Client: The target is an archaeal DUF460 domain-containing protein, possibly a single domain of it: MDKLTIIGIDPGTTKSYAVLDLNGNILEVKSSKKLDASKITNNVFKFGKPVLIGTDVKKVPNFVEKIASGLGAKVFKPQTDLQSKHKSRLVKKFLKKRNIEINNKHENDALISAILAYKSIKPLLNKIENKYSNLNTDEIKNLVLKENINIKQAISMIPD

The starting design is a 64-residue minibinder: MSAVEEILTLLLVMGLSEEDAKELAAKWEKLSDENKERFYKEADNGEVAAGELKEYIKKYEKEQ

In silico complex, binder last:
């Protein structure tokens, strides 16, 4: 089974995306005025199967919904629009132990969007790993995240 | 950077509403320094779901 990924998107004239794995490792952060939905879709498939697309705003932009639909991934949105100070603390903390260069504000916002999505599902991922480590946890995560079903339902769908 | 801002950032990032985050941060501020750190670390590591945090903090409020 392909690696599962989380995507953060920052739409705008200069578009940016960030790719995380389910352990919170940063696989890519990229920005360009030449990016569109098709190019982002093609680029992110190189890293694995996207299961969640994040935004940093409560009102999901149409561009994000278009990409999520094309990827067959669910969209995460925060309950509130975070203030700049909270975003700055989040990124600083997340990057502290990582050797990753962020080149501009758009890449920073795309990374924030991915981190928010990651943090939203981290408790669920931990529960699957801790309680069902004797099963195919990657397939359980895939089913729960893609099909929006509970863990017991996902386990019933996995062949022995 | 204040401790209150740190816990508030964490709770908002985890997806709590502003109202719930402020309420829970106020409860967190009344904890001992040891229990503040334990709660923060467990929440930050994803050991507790955001929707369970209100009930979970009661464990530490009782230990004082």
């Amino acid at each position: 089974m392909d690696k599962l990924t989380i995507i953060g998107i920052d739409p705008g004239t200069t578009k940016s995306y960030a790719v995380l794995d389910l352990n919170g490792n940063i696989l890519e952060v990229k920005s360009s005025k030449k990016l569109d939905a098709s190019k982002i879709t093609n680029n992110v498939f190189k890293f694995g199967k996207p299961v969640l697309i994040g935004t940093d705003v409560k009102k999901v932009p149409n561009f994000v919904e278009k990409i999520a639909s094309g990827l067959g991934a669910k969209v995460f949105k925060p309950q509130t629009d975070l203030q700049s100070k909270h975003k700055s603390r989040l990124v600083k903390k997340f990057l502290k132990k990582r050797n990753i260069e962020i080149n501009n504000k758009h890449e920073n916002d795309a990374l924030i969007s991915a981190i928010l999505a990651y943090k939203s599902i981290k408790p669920l991922l931990n529960k699957i790993e801790n309680k069902y480590s004797n099963l195919n946890t990657d397939e359980i995560k895939n089913l729960v995240l893609k099909e929006n079903i509970n863990i017991k339902q996902a386990i019933s769908m996995i062949p022995d | 950077m204040s401790a209150v801002e740190e816990i508030l950032t964490l709770l908002l990032v985890m997806g709590l509403s502003e109202e719930d985050a402020k309420e829970l941060a106020a409860k967190w501020e009344k904890l001992s320094d040891e229990n503040k750190e334990r709660f923060y670390k467990e929440a930050d590591n994803g050991e507790v779901a955001a929707g369970e945090l209100k009930e979970y903090i009661k464990k530490y409020e009782k230990e004082q």

How does it sit?

Consultant: Every structure and effect on binding here comes from computation rather than experiment. The binder's first helix lies against a target helix, with Leu8, Thr9 and Leu12 around target His86 and Val13 against target Leu90, Leu116 and Lys119. Binder Glu5 and Asp44 pair with the site's positive side chains. At the edges, the binder's backbone hydrogen-bonds to target Gln79 and Asn126.

Client: The first design swaps binder Met14 to Ser, Asp44 to Glu and Leu53 to Phe. What happens?

Consultant: Of these, only Asp44 steadily touches the target, forming salt bridges with Lys93 and Lys119 and a backbone hydrogen bond to Lys119. The design scores above the start and becomes the template, the running best that receives further swaps. Glu44 keeps only the Lys93 bridge, while binder Thr9 gains a hydrogen bond to target Arg89. The longer acid may let the binder settle differently, but no swap can be credited alone.

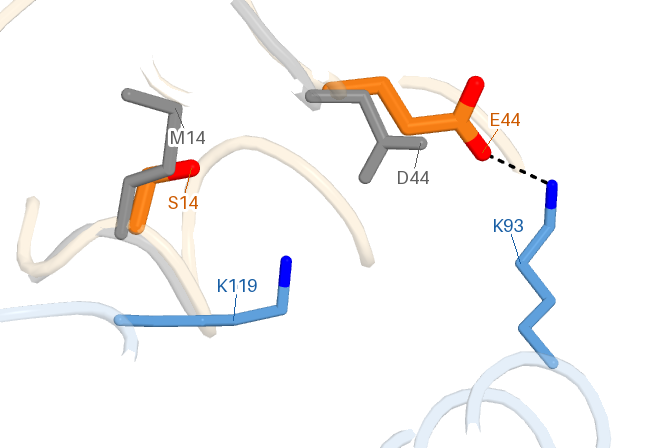
Asp44 to Glu and Met14 to Ser with target Lys93 and Lys119, showing old side chains in gray, new ones in orange and target residues in blue. The close-ups each come from a single predicted structure, whose polar contacts are dashed; a bond that most other predictions lack is treated as absent in the text.

Client: What about Leu12 to Pro, Val13 to Ala and Glu44 to Ala?

Consultant: Leu12 rests on target Leu82 and His86, Val13 meets the patch around target Leu90, and Glu44 pairs with target Lys93. This is predicted to be severely damaging, and no reliable binding pose emerges. Proline probably distorts the helix, while the alanines give up nonpolar surface and a charge pair.

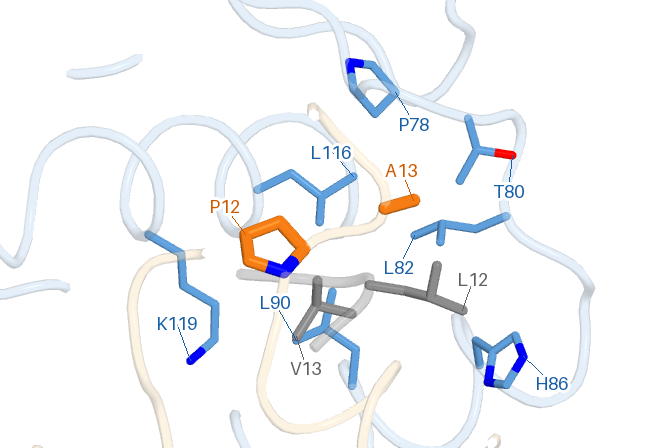
Val13 to Ala and Leu12 to Pro, overlaid on the template's pose, with target Leu82, His86 and Leu90.

Client: And Met1 to Gln, Glu5 to Gln and Leu8 to Arg?

Consultant: Met1 leans on target Arg89, Glu5 bridges to target Lys85 and Arg89, and Leu8 touches target His86. The design scores far below the template. Gln1 has no lasting contact, Gln5 and Arg8 only graze the old partners, and binder Thr9 loses its bond to Arg89. Removing an acid and adding a base likely suits this positive surface poorly.

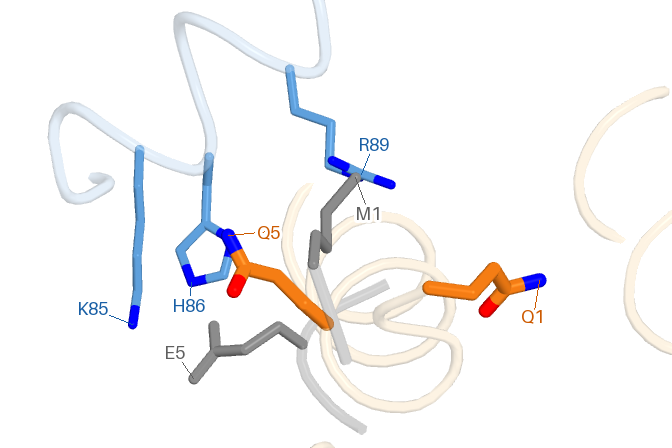
Glu5 to Gln and Met1 to Gln with target Lys85, His86 and Arg89.

Client: How do Leu8 to His, Glu18 to Asn and Gly46 to Asn fare?

Consultant: Leu8 lies against target His86, Glu18 brushes target Gln83, and Gly46 has a backbone hydrogen bond to target Asn126. Together the swaps are predicted to be very damaging. The binder's placement becomes uncertain, perhaps because the loop needs glycine's flexibility or because histidine packs less well than leucine.

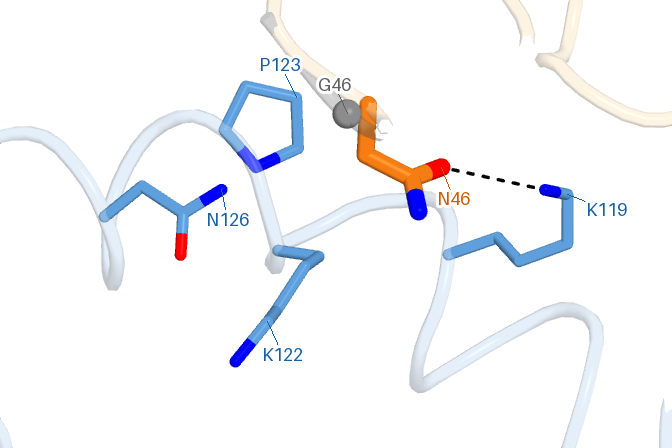
Gly46 to Asn with target Lys119, Lys122, Pro123 and Asn126.

Client: Suppose we swap Glu6 to Asp, Ser17 to Asp and Leu31 to Met?

Consultant: In the template, Glu6 pairs with target Lys93, Ser17 skims target Gln79, and Leu31 has no regular target partner. This design scores below the template. Asp6 pairs with target Arg89 instead, Asp17 skims target Thr80, and binder Thr9 loses its bond to Arg89. The shorter acid may draw that arginine away from Thr9.

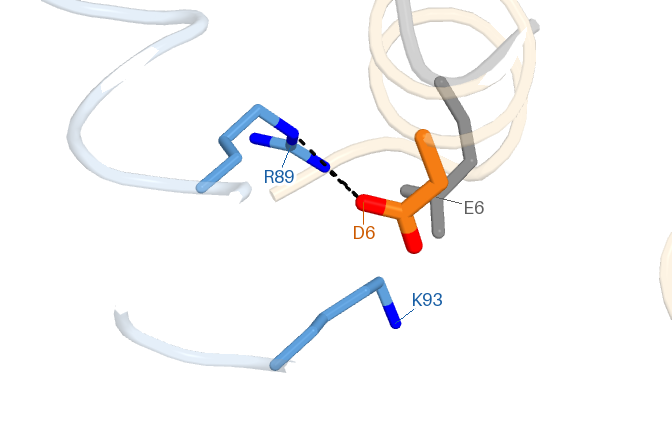
Glu6 to Asp with target Arg89 and Lys93.

Client: What comes of Met1 to Ala, Glu5 to Tyr and Leu12 to Met?

Consultant: Met1 and Glu5 both engage target Arg89, Glu5 also reaches target Lys85, and Leu12 covers target Leu82 and His86. The result scores far below the template, with no dependable pose. Losing the acid's salt bridges is a plausible cause, though either other swap could contribute.

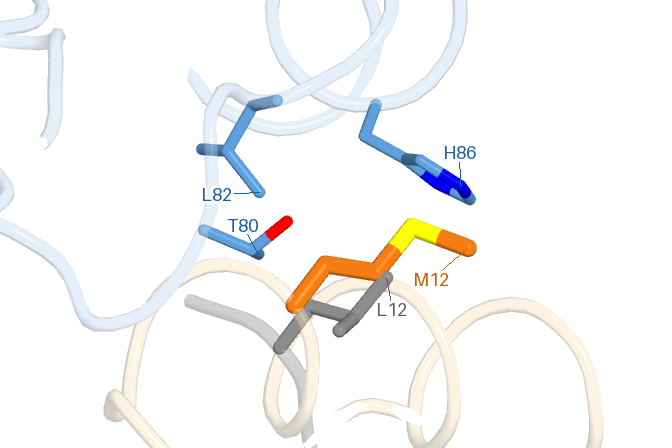
Leu12 to Met, overlaid on the template's pose, with target Thr80, Leu82 and His86.

Client: At the same positions, what about Met1 to Leu, Glu5 to Ile and Leu12 to Gln?

Consultant: The same salt bridges and packing are at stake, and the set is predicted to be highly damaging. The binder finds no convincing placement. An uncharged side chain replaces the acid and a polar one replaces the leucine, so both probably mismatch their former partners.

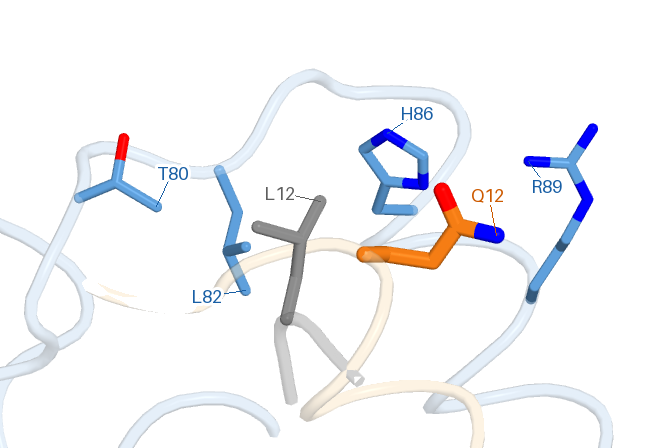
Leu12 to Gln, overlaid on the template's pose, with target Leu82, His86 and Arg89.

Client: And Leu16 to Ala with Lys58 to Glu?

Consultant: Neither Leu16, in a loop, nor Lys58, in the fourth helix, keeps contact with the target. The pair is predicted to be advantageous and joins the template. The new residues make no steady contact either, so contacts don't explain the gain. A more negative binder might suit this positive site.

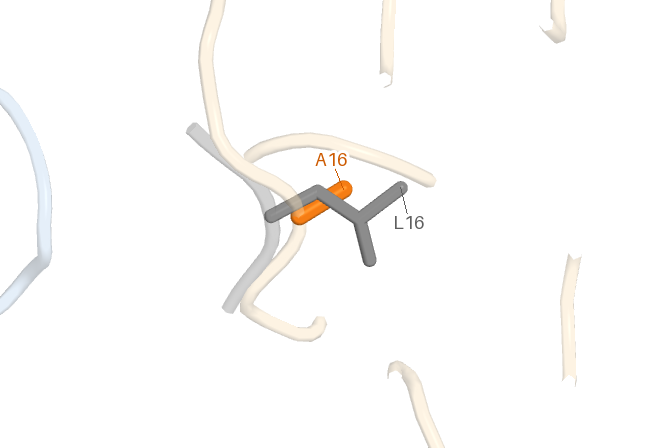
Leu16 to Ala, with no target residue near enough to draw.

Client: What do Thr9 to Ser and Glu47 to Tyr do?

Consultant: Thr9 hydrogen-bonds to target His86 and presses against it and Arg89, while Glu47, in a loop, just reaches target Asn126. The design scores far below the template and lacks a trustworthy pose. Either the lost methyl group or the trade of an acid for a bulky ring could be responsible.

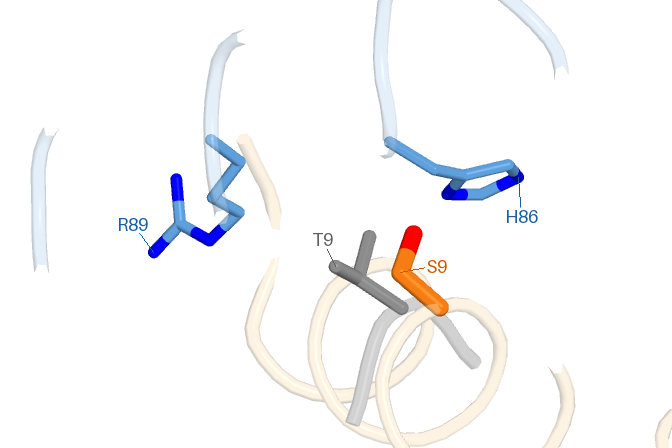
Thr9 to Ser, overlaid on the template's pose, with target His86 and Arg89.

Client: What about Thr9 to Ser with Ile57 to Met and Tyr60 to Phe?

Consultant: Thr9 has those same contacts, and the other two, in the fourth helix, have no steady ones. This design scores above the template and replaces it. Ser9 keeps the bond and packing with target His86. Binder Val13 trades target Leu116 for His86, which binder Leu8 no longer packs against. The source of the gain is unclear, but serine is evidently tolerated here, casting suspicion on Tyr47 in the previous design.

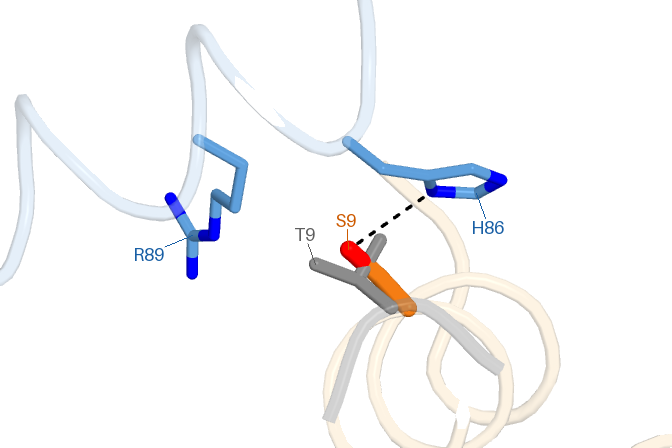
Thr9 to Ser with target His86 and Arg89.

Client: How about Leu10 to Asn, Glu34 to Lys and Glu47 to Tyr?

Consultant: Leu10 grazes target Lys119, Glu47 grazes target Asn126 and Asn130, and Glu34 has no consistent target partner. The combination is predicted to be strongly damaging, leaving the pose unresolved. The binder becomes less negative, and asparagine may also weaken its first helix.

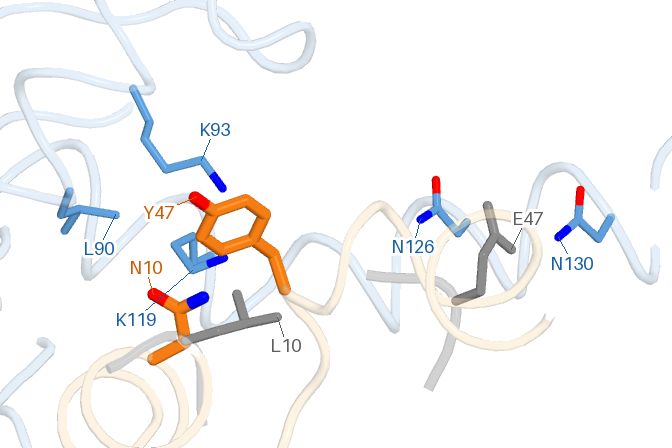
Glu47 to Tyr and Leu10 to Asn, overlaid on the template's pose, with target Lys119, Asn126 and Asn130.

Client: And Ser9 to Asn, Val13 to Leu and Gly15 to Tyr?

Consultant: Ser9 bonds to target His86, Val13 nestles against His86 and Leu90, and Gly15 makes a backbone hydrogen bond to target Gln79. This one scores far below the template, with no clear docking arrangement. All three residues grow, so crowding is a reasonable guess.

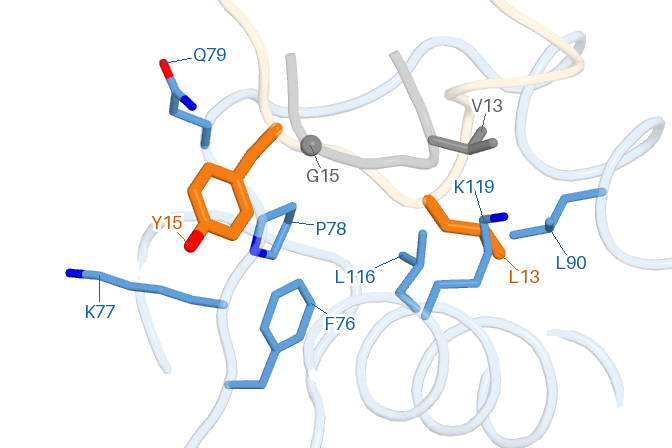
Val13 to Leu and Gly15 to Tyr, overlaid on the template's pose, with target Gln79, Leu90 and Leu116.

Client: What follows from Glu47 to Tyr, Glu52 to Asp and Lys62 to Ala?

Consultant: Glu47 lightly touches target Asn126 and Asn130, while the other two, in the fourth helix, hold no target contact. The swaps are predicted to be very damaging, and no pose is credible. Every design with Tyr47 so far shares this result, suggesting that the loop prefers the acid or cannot fit the ring, though that swap never appears alone.

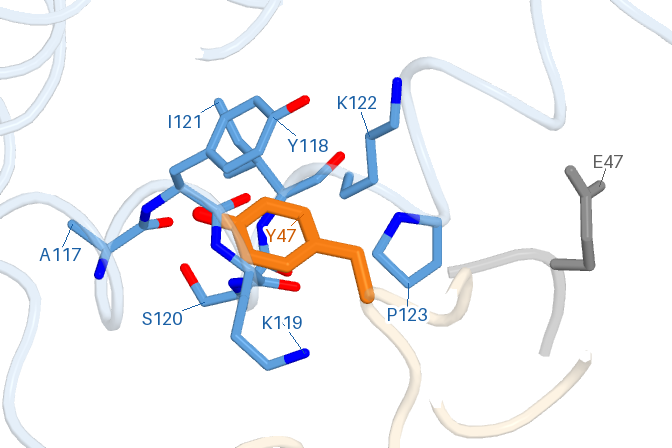
Glu47 to Tyr, overlaid on the template's pose, with target Lys119, Lys122 and Pro123.

Client: What if we swap Ser9 to Thr, Val13 to Asp and Glu47 to Thr?

Consultant: Ser9 and Val13 share target His86, Val13 also meets target Leu90, and Glu47 skirts the target's two asparagines. The design scores far below the template and cannot be placed reliably. Threonine served at position 9 earlier, so likelier causes are a charge against nonpolar Leu90 or the loss of Glu47.

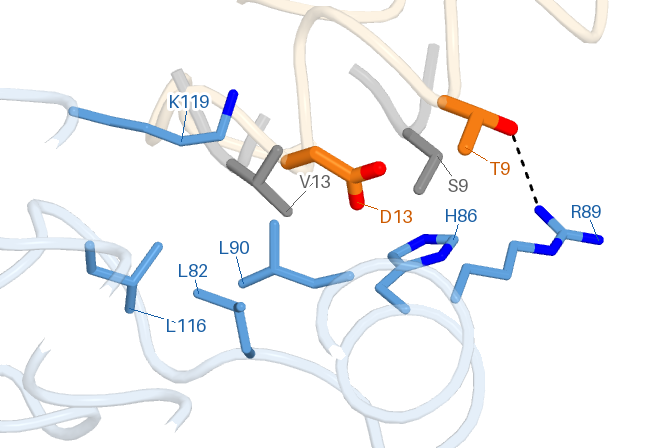
Val13 to Asp and Ser9 to Thr with target His86, Arg89, Leu90 and Leu116.

Client: How do Asn45 to Gln, Gly46 to Phe and Val48 to Phe compare?

Consultant: Asn45 and Gly46 make backbone hydrogen bonds to target Asn126, and Val48 brushes target Pro123. The change is predicted to be severely damaging, with no settled pose. Two large rings, one replacing glycine, may deform the turn that presents those backbone groups.

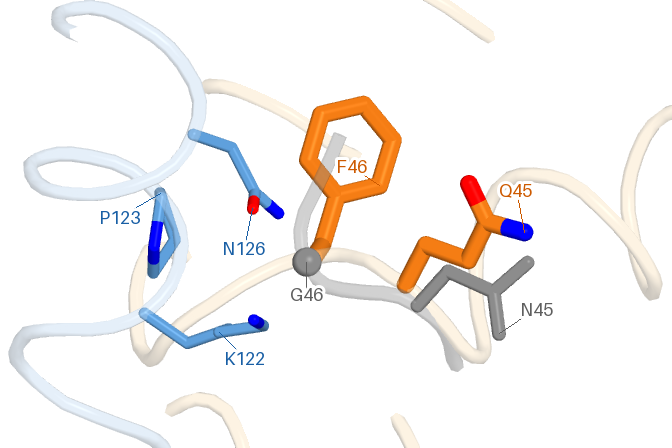
Gly46 to Phe and Asn45 to Gln, overlaid on the template's pose, with target Lys122, Pro123 and Asn126.

Client: And Leu10 to Ala, Tyr40 to Phe and Glu47 to Tyr?

Consultant: Tyr40, in the third helix, hydrogen-bonds to target Lys93, whereas Leu10 and Glu47 make only glancing contacts. The design scores far below the template, and its placement is doubtful. Phenylalanine lacks the hydroxyl for that bond, but with Tyr47 present again, the hydroxyl's importance remains open.

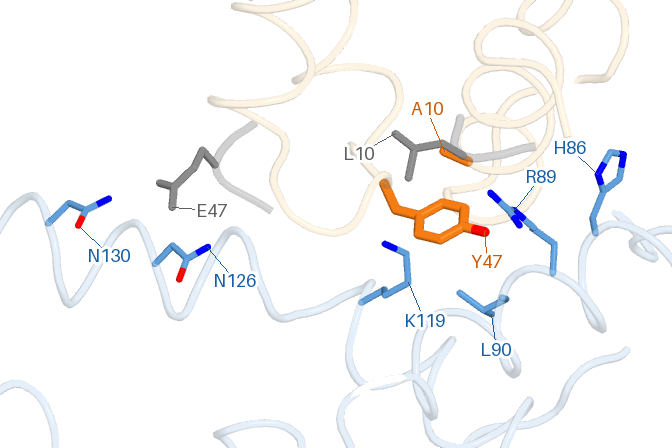
Glu47 to Tyr and Leu10 to Ala, overlaid on the template's pose, with target Leu90, Lys119 and Asn126.

Client: What about Leu12 to Arg, Glu44 to Arg and Asn45 to Val?

Consultant: Leu12 rests on target His86, Glu44 pairs with target Lys93, and Asn45 has its backbone bond to target Asn126. These swaps are predicted to be highly damaging. No reliable pose results, plausibly because the site's positive charges repel both new arginines.

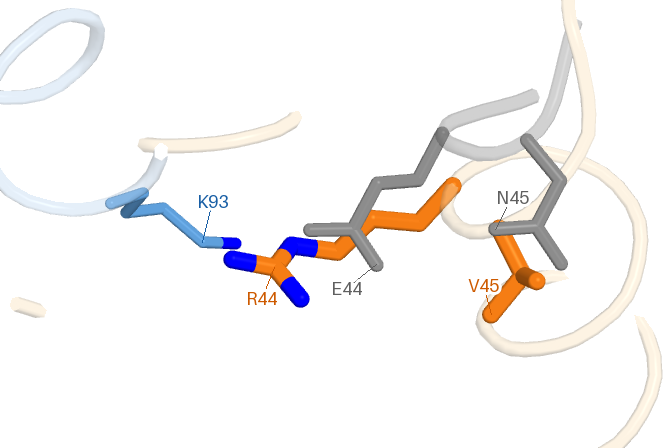
Glu44 to Arg and Asn45 to Val, overlaid on the template's pose, with target Lys93.

Client: Which design is best overall?

Consultant: The current template, which scores far above the start: MSAVEEILSLLLVSGASEEDAKELAAKWEKLSDENKERFYKEAENGEVAAGEFKEYMEKFEKEQ

It carries Thr9 to Ser, Met14 to Ser, Leu16 to Ala, Asp44 to Glu, Leu53 to Phe, Ile57 to Met, Lys58 to Glu and Tyr60 to Phe. Its interface is confidently predicted, although only Ser9 and Glu44 among the new residues steadily touch the target.

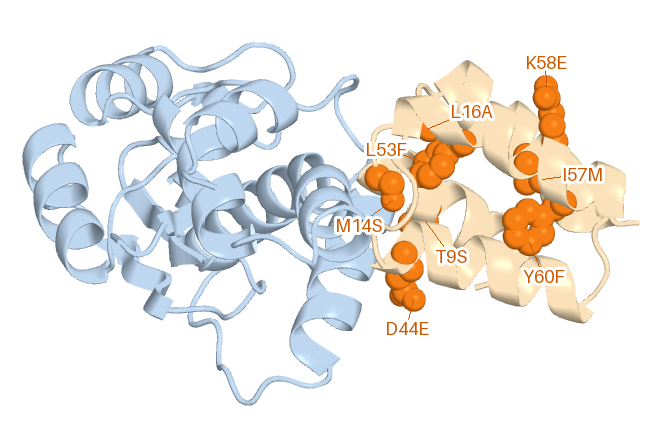
The whole final complex, with the target in pale blue, the binder in pale orange and side chains that differ from the start as orange spheres.

Client: So what does this target want from a binder?

Consultant: The predictions favor a first helix fitted closely around target His86, with a small hydroxyl side chain at binder position 9, leucine at 12, and a compact nonpolar valine at 13 that also reaches target Leu90. Around that core they favor acids: binder Glu6 pairs with target Arg89 and Lys93, and binder Glu44 with Lys93. Binder Met1 adds packing against that arginine, and Tyr40 a hydrogen bond to that lysine.

At the edges, they favor keeping binder Gly15 for its backbone bond to target Gln79, and binder Asn45 and Gly46 for theirs to target Asn126. Binder Glu18 and Ala49 rest on target Thr80 and Pro123, respectively.

They disfavor added positive charge, loss of binder Glu5 or Glu47, proline or polar residues in the nonpolar pair at 12 and 13, and bulky rings in the contacting loops. Since the swaps always come in groups, each of these preferences is an inference.